# Side-chain replacements in a minibinder against PapB

The target was PapB, the major pilus subunit operon regulatory protein of Enterobacterales.

Target sequence: MTIQSLSNIFSCAHRLIPGNTNQEHLRLLIDISTIRSDKIINALNDYFVLGESRANVCEKYNVNQGYLSLKIRELQGLSAQVYNLFPYYA

Starting binder: MIEELERALARAKSLEDVKRVLRRVRRFVEREGMPEQARQLLAGIERAYRRGYDLEEMKGYLSSYLEFVRRILEARAHQ

This is the structural model for those sequences.
Amino acid sequence: MTIQSLSNIFSCAHRLIPGNTNQEHLRLLIDISTIRSDKIINALNDYFVLGESRANVCEKYNVNQGYLSLKIRELQGLSAQVYNLFPYYA
Amino acid sequence: MIEELERALARAKSLEDVKRVLRRVRRFVEREGMPEQARQLLAGIERAYRRGYDLEEMKGYLSSYLEFVRRILEARAHQ
Repeated sequence: MTIQSLSNIFSCAHRLIPGNTNQEHLRLLIDISTIRSDKIINALNDYFVLGESRANVCEKYNVNQGYLSLKIRELQGLSAQVYNLFPYYA
Repeated sequence: MIEELERALARAKSLEDVKRVLRRVRRFVEREGMPEQARQLLAGIERAYRRGYDLEEMKGYLSSYLEFVRRILEARAHQ
């Protein structure tokens, strides 16, 4: 059993799972993104870390649902890129 | 058996279909004695369903989960 094998087994691939996303993990992904709006960042935290629905977070923070969907997709893409880079740093 | 669940998810065209697949996935995970992390992730996906995530979200997240479960099963078979 190797470090790479363990990482593959316990990783939910590169996909962030709402309600099961670690807060520090999400913070680091946002830091390497272009996302800087506190309103959007708070919505993303409620969505990914707390698992609140997209509709509820958009209502709560007065965020356009289509726009938030684009940012969710952006973060999932960044997660995939980081996942693919991981073996070169481990 | 995991392939049957993956095919059922691919065919899902409604949240009702996803709910049926989720129940089957839960039974499979319990029968196979999956590790705690796998059970916690499934519980998160079940909560997303109850919180009103749409079909695209549910299919994507459950598909990623099944890939994770497949990797666990493959690791077990290696031993």

All structures and binding outcomes here were computed, not measured.

## Gln40Ser/Glu57Asn

Gln40Ser/Glu57Asn was expected to hurt binding, and the starting binder remained the working design. In helix 3, Gln40 had only grazed target Asn20, whereas Glu57 in helix 4 had hydrogen-bonded to target Tyr47 and formed a salt bridge with target Arg54. Neutral asparagine cannot form that bridge, a possible reason why no reliable pose emerged.

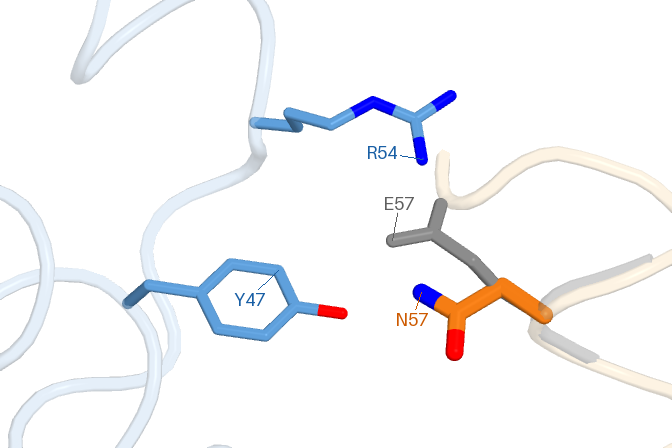
Glu57Asn overlaid on the earlier pose near target Tyr47 and Arg54, with the old side chain gray, the new one orange and target residues blue. Throughout, dashed lines are the polar contacts of just the one model drawn; the text counts only contacts that most of the models share.

## Leu41Phe

Leu41Phe was also predicted to hurt. Leucine had rested against target Asn20, and with phenylalanine the binder's placement became uncertain. A rigid ring may have been too bulky here.

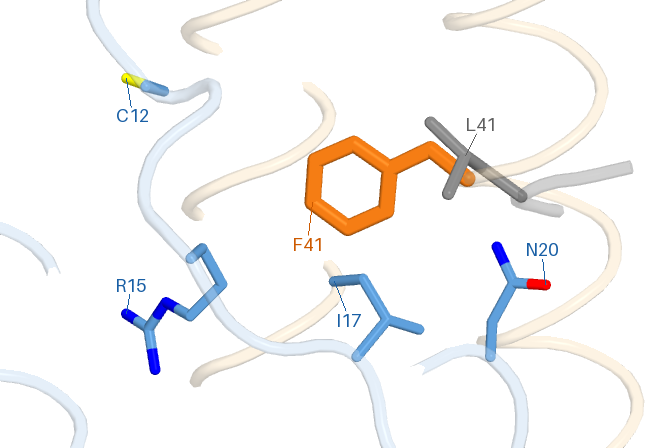
Leu41Phe with target Cys12, Arg15, Ile17 and Asn20.

## Gln37Phe/Ala75Ile

The expected effect of Gln37Phe/Ala75Ile was to hurt binding. Gln37 had lain against target Phe10, and Ala75 against target Ile9. Larger hydrophobic groups might seem suited to such partners, but the complex could not be modelled reliably, and neither replacement could be singled out.

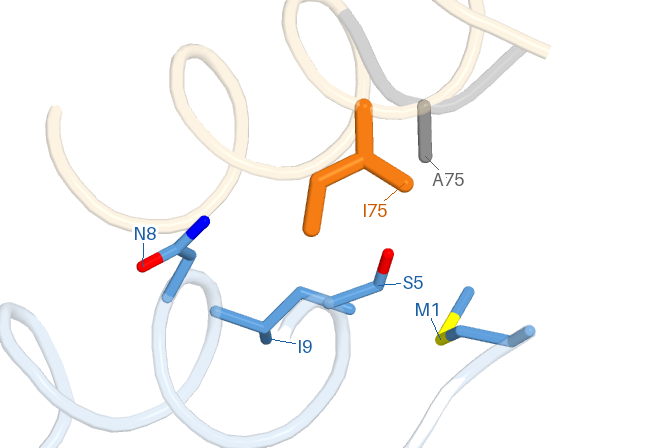
Ala75Ile with target Met1, Ser5, Asn8 and Ile9.

## Tyr61Phe

Tyr61Phe was expected to hurt. This helix 4 tyrosine had packed against target Arg15 and Pro18 and hydrogen-bonded to target Tyr47. Removing just its hydroxyl left no dependable pose, suggesting that the hydrogen bond mattered.

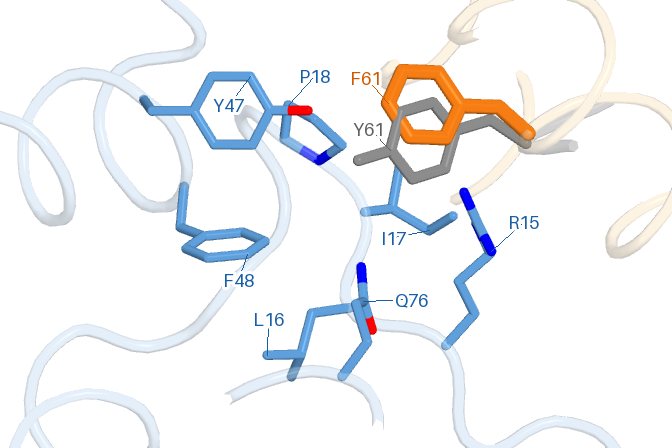
Tyr61Phe with target Arg15, Pro18, Tyr47 and neighboring residues.

## Asp54Asn/Glu57Ser

Asp54Asn/Glu57Ser was predicted to hurt as well. Binder Asp54, in the loop before helix 4, had shared target Arg54 with Glu57. Neutralizing both removed two salt-bridge partners, which may explain why the binder found no convincing position.

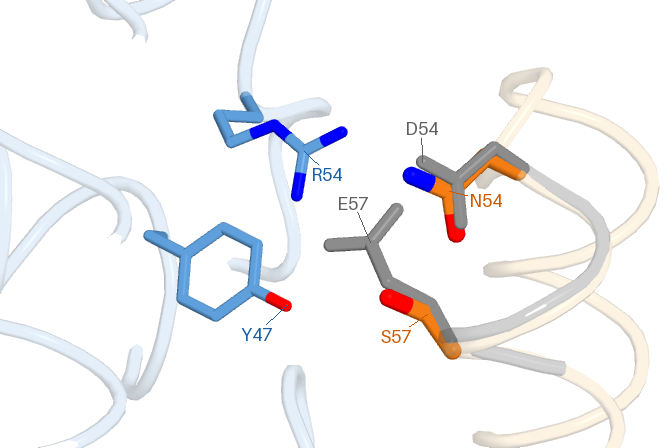
Asp54Asn/Glu57Ser overlaid on the earlier pose near target Tyr47 and Arg54.

## Glu67Phe/Phe68Tyr

Glu67Phe/Phe68Tyr left predicted binding about the same and was not kept. Position 67, previously without a stable partner, now packed against target Cys12. However, Tyr68 only brushed that cysteine, and binder positions 68 and 75 both lost target Ile9. Gains and losses may have cancelled.

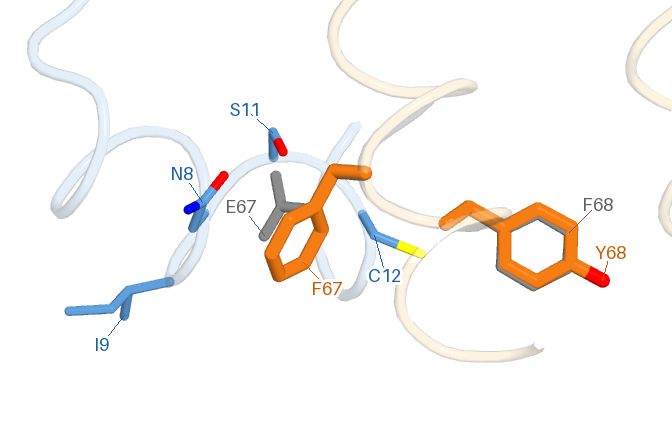
Glu67Phe/Phe68Tyr near target Asn8, Ile9, Ser11 and Cys12, with the old binder overlaid on the new pose.

## Gly44Ala/Tyr53His

Gly44Ala/Tyr53His was expected to help and became the working design. Gly44 had skimmed target Pro18 and Asn20; alanine, which also favors helices, settled against Asn20. In the loop, His53 retained tyrosine's packing against target Pro18, Tyr47 and Ser53 and its hydrogen bond to the target Gly51 backbone, but lost target Glu52. Binder Glu56 gained a salt bridge to target Arg54. Neither replacement could be credited alone.

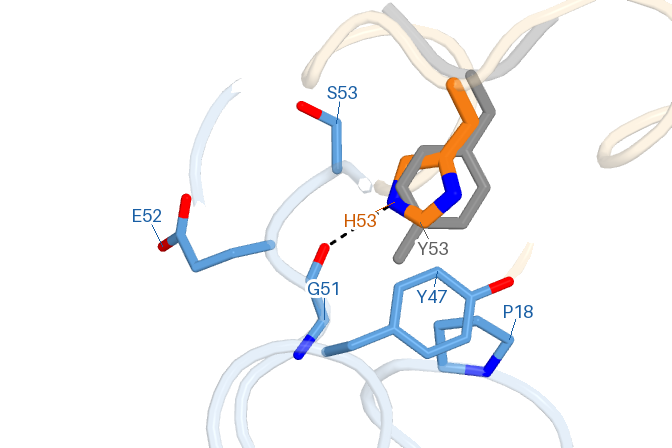
Tyr53His with target Pro18, Tyr47, Gly51, Glu52 and Ser53.

## Arg47Asp/Arg51Leu

Predictions indicated that Arg47Asp/Arg51Leu would hurt. Binder position 47 lost a faint contact with target Gly19. Binder Arg51 had hydrogen-bonded to the backbone of target Leu50, which leucine's side chain cannot do. New contacts between binder Arg71 and target Asn8 apparently did not compensate.

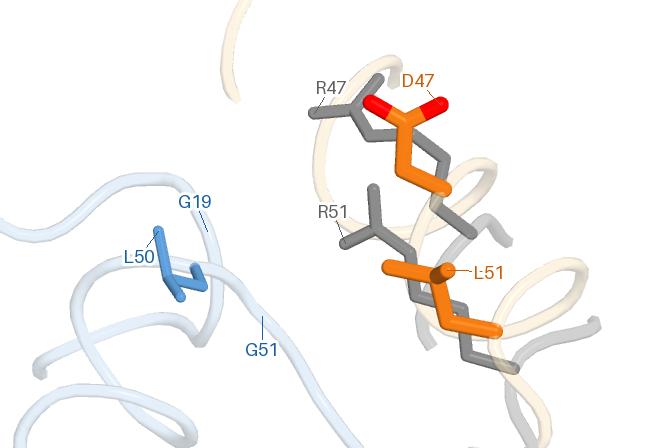
Arg47Asp/Arg51Leu with target Gly19, Leu50 and Gly51.

## Glu57Met

Glu57Met was expected to hurt greatly. Glutamate had both lain along target Arg54 and paired with its charge. Methionine offered length without charge and gave no trustworthy pose, suggesting that packing alone was insufficient.

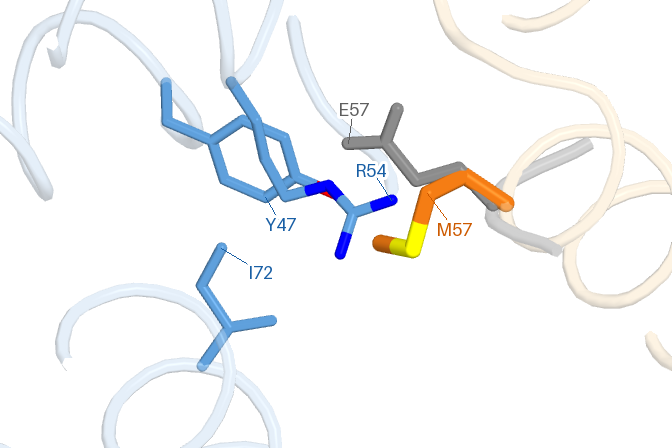
Glu57Met with target Tyr47, Arg54 and Ile72.

## Ala44Asn/His53Tyr

Ala44Asn/His53Tyr was predicted to hurt. Asn44 hydrogen-bonded to target Asn20 where alanine had packed, Tyr53 recovered its original contacts, including target Glu52, and the pose shifted. These added contacts did not explain the decline, although asparagine is a poorer helix former than alanine.

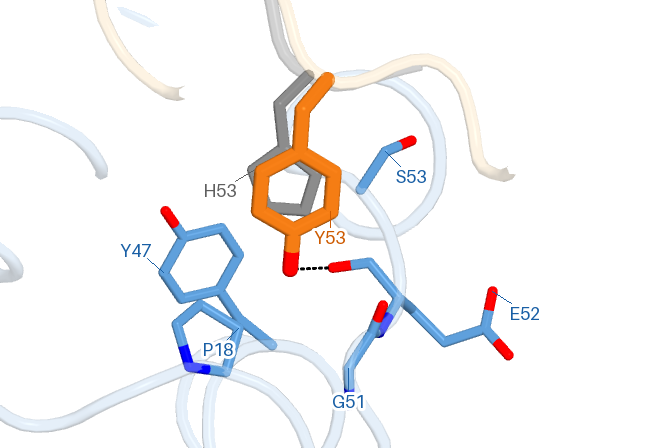
His53Tyr with target Pro18, Tyr47, Gly51, Glu52 and Ser53.

## Ile72Arg/Ala75Gln

Ile72Arg/Ala75Gln was expected to make little difference, and the working design stood. Both helix 4 residues had touched target Ile9, and neither polar successor found a lasting partner. This hydrophobic contact therefore seemed dispensable.

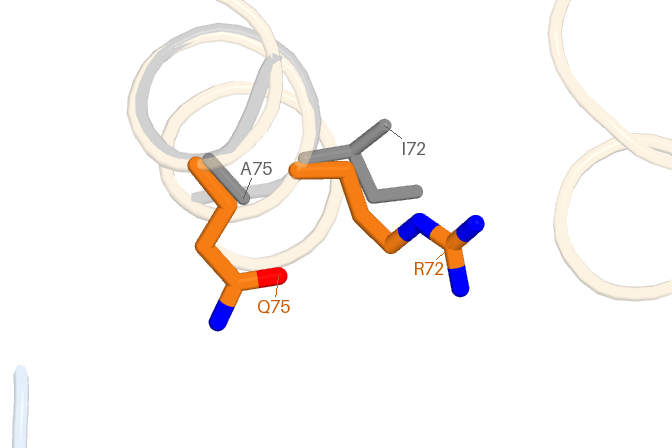
Ile72Arg/Ala75Gln with the old binder overlaid on the new pose and no target residue near enough to draw.

## Glu57Arg

Glu57Arg was predicted to hurt severely. It put a positive charge where glutamate had paired with target Arg54, and the binding mode became uncertain. Repulsion may have compounded the loss of the salt bridge.

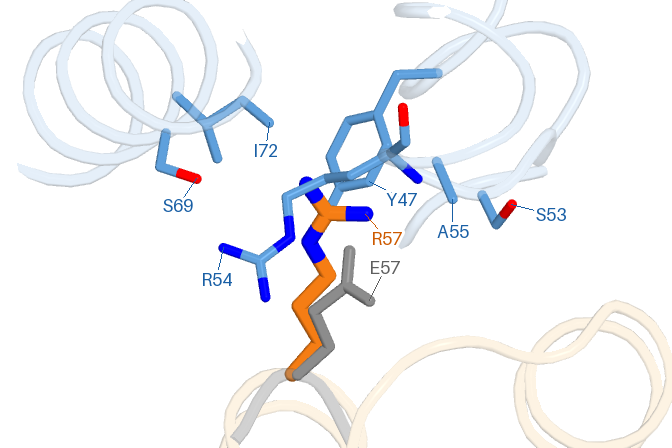
Glu57Arg overlaid on the earlier pose near target Tyr47, Arg54 and neighboring residues.

## Ser64Glu/Arg76Met

Ser64Glu/Arg76Met was expected to hurt. Ser64 had sat against target Arg15 and hydrogen-bonded to it; the longer glutamate made only glancing contact, despite its complementary charge. Position 76 lost a marginal contact with target Met1. Elsewhere, binder Leu41 left target Asn20, while binder Arg71 gained a hydrogen bond to target Ser11.

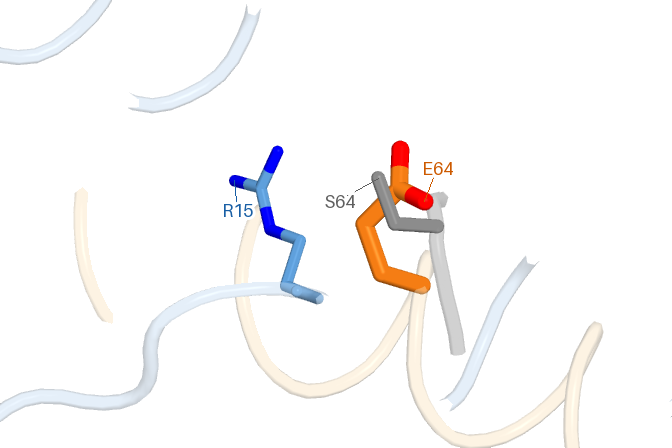
Ser64Glu with target Arg15.

## Arg51Gln/Ser64Arg

A large predicted loss followed Arg51Gln/Ser64Arg. The original residues had hydrogen-bonded to the target Leu50 backbone and target Arg15, respectively, and the new pair could not be placed with confidence. Glutamine may have been too short, or Arg64 may have crowded and repelled target Arg15.

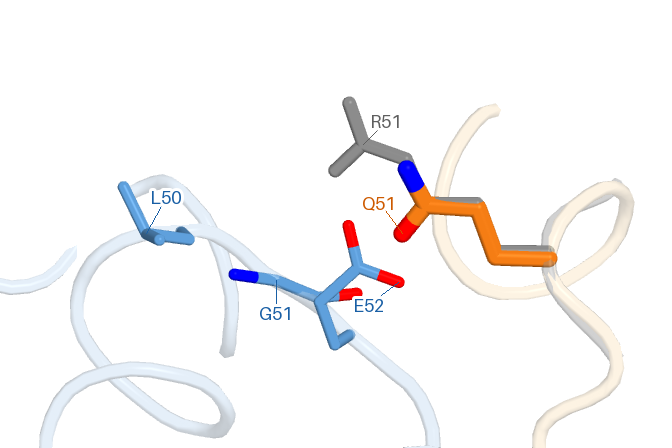
Arg51Gln overlaid on the earlier pose near target Leu50, Gly51 and Glu52.

## Glu57Gln

Glu57Gln was expected to hurt badly. Glutamine nearly matches glutamate in shape and can still hydrogen-bond, yet no credible pose remained. This was the clearest sign that position 57 needed a negative charge opposite target Arg54.

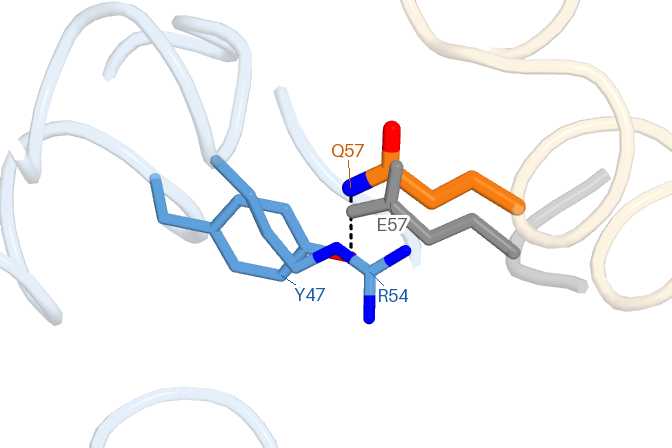
Glu57Gln with target Tyr47 and Arg54.

## Ile45His/Glu56Ser

Modelling suggested that Ile45His/Glu56Ser would hurt. His45 packed against target Ile17, which isoleucine had only grazed, but Ser56 lost the salt bridge to target Arg54. Binder Leu41 also left target Asn20, and binder Arg71 hydrogen-bonded to target Ser11. The causes could not be separated.

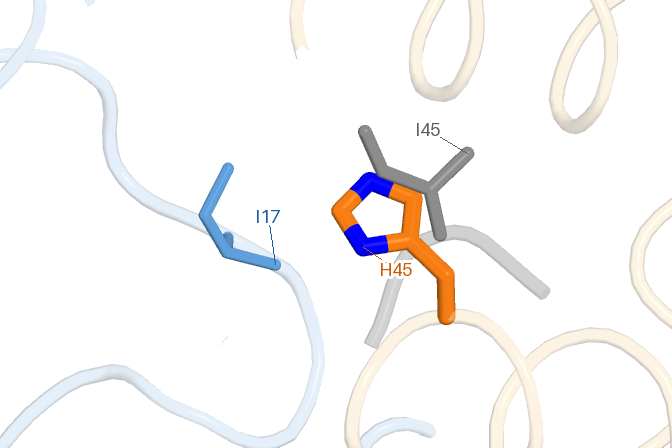
Ile45His with target Ile17.

## Leu41Ile/Glu56Leu

Leu41Ile/Glu56Leu was expected to help greatly and became the working design. Leu41 had contacted target Ile17 and Asn20; isoleucine, equal in size but differently branched, met target Cys12 instead. Binder Ala44 gained contact with target Gly19. Leu56 had no stable target partner, so the Glu56 salt bridge was not essential. Better seating of helix 3 or leucine's preference for helices may have contributed, but the contacts did not explain so large a gain.

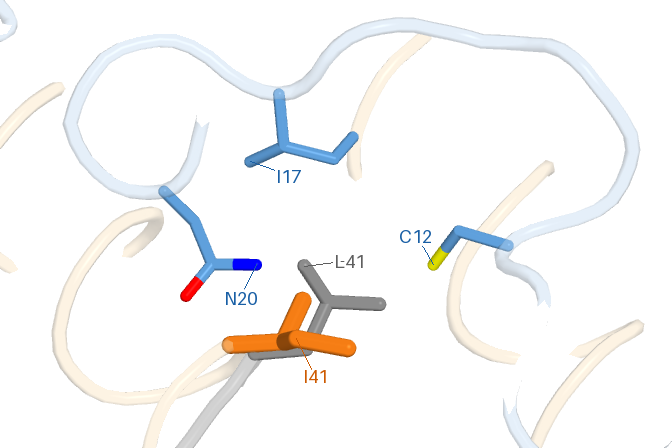
Leu41Ile with target Cys12, Ile17 and Asn20.

## Ala48Met

Ala48Met was predicted to help and was kept. Alanine had made no lasting target contact, whereas the long, flexible methionine reached from helix 3 to target Pro18, plausibly covering its nonpolar ring. Binder Glu57 gained packing against target Tyr47, and binder Tyr61 gained packing against target Arg15 and a hydrogen bond to target Gln76. Binder Ala44 and Ser64 lost packing against target Gly19 and Arg15, respectively.

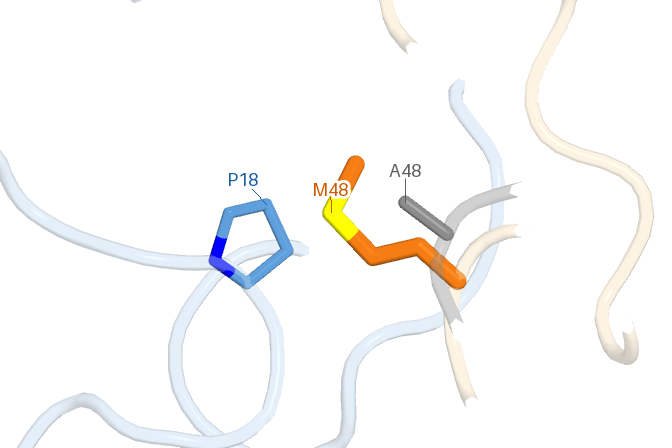
Ala48Met with target Pro18.

## The final design

The best design carried Leu41Ile/Gly44Ala/Ala48Met/Tyr53His/Glu56Leu. It had a confidently modelled interface and was expected to bind far better than the starting binder.

Final binder: MIEELERALARAKSLEDVKRVLRRVRRFVEREGMPEQARQILAAIERMYRRGHDLLEMKGYLSSYLEFVRRILEARAHQ

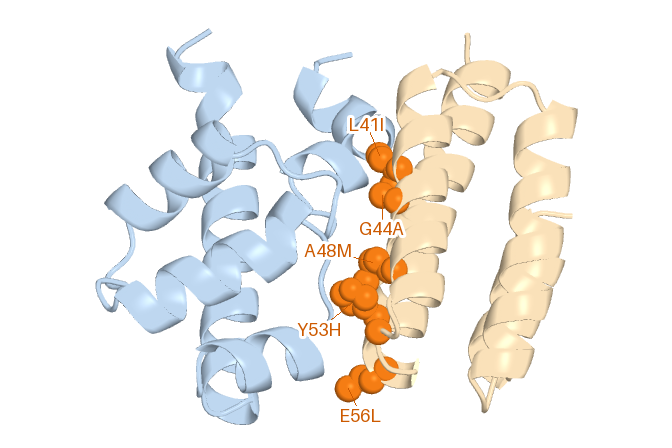
The final complex, with the target pale blue, the binder pale orange and side chains that differ from the start shown as orange spheres.

## What the target wanted from a binder

Above all, the predictions favored glutamate at binder position 57, paired with target Arg54 and supported by binder Asp54. They also favored tyrosine at binder position 61, which covered target Arg15, Ile17 and Pro18 and hydrogen-bonded to target Tyr47 and Gln76.

Along the target loop, they favored nonpolar binder residues of suitable size: Ile41 against target Ile17 in the final model, small Ala44 against target Asn20, and long Met48 against target Pro18. Binder His53 fitted against target Pro18, Tyr47 and Ser53, and small, polar Ser64 suited target Arg15. Of these, only Met48 was tested alone. Binder position 56 did not need a charge, and positions 72 and 75 tolerated polar residues.

The predictions argued against neutralizing or reversing the charge at binder position 57, removing the Tyr61 hydroxyl, or putting phenylalanine at 41. With less certainty, because the replacements came in pairs, they also disfavored long charged residues at 64 and the loss of binder Arg51.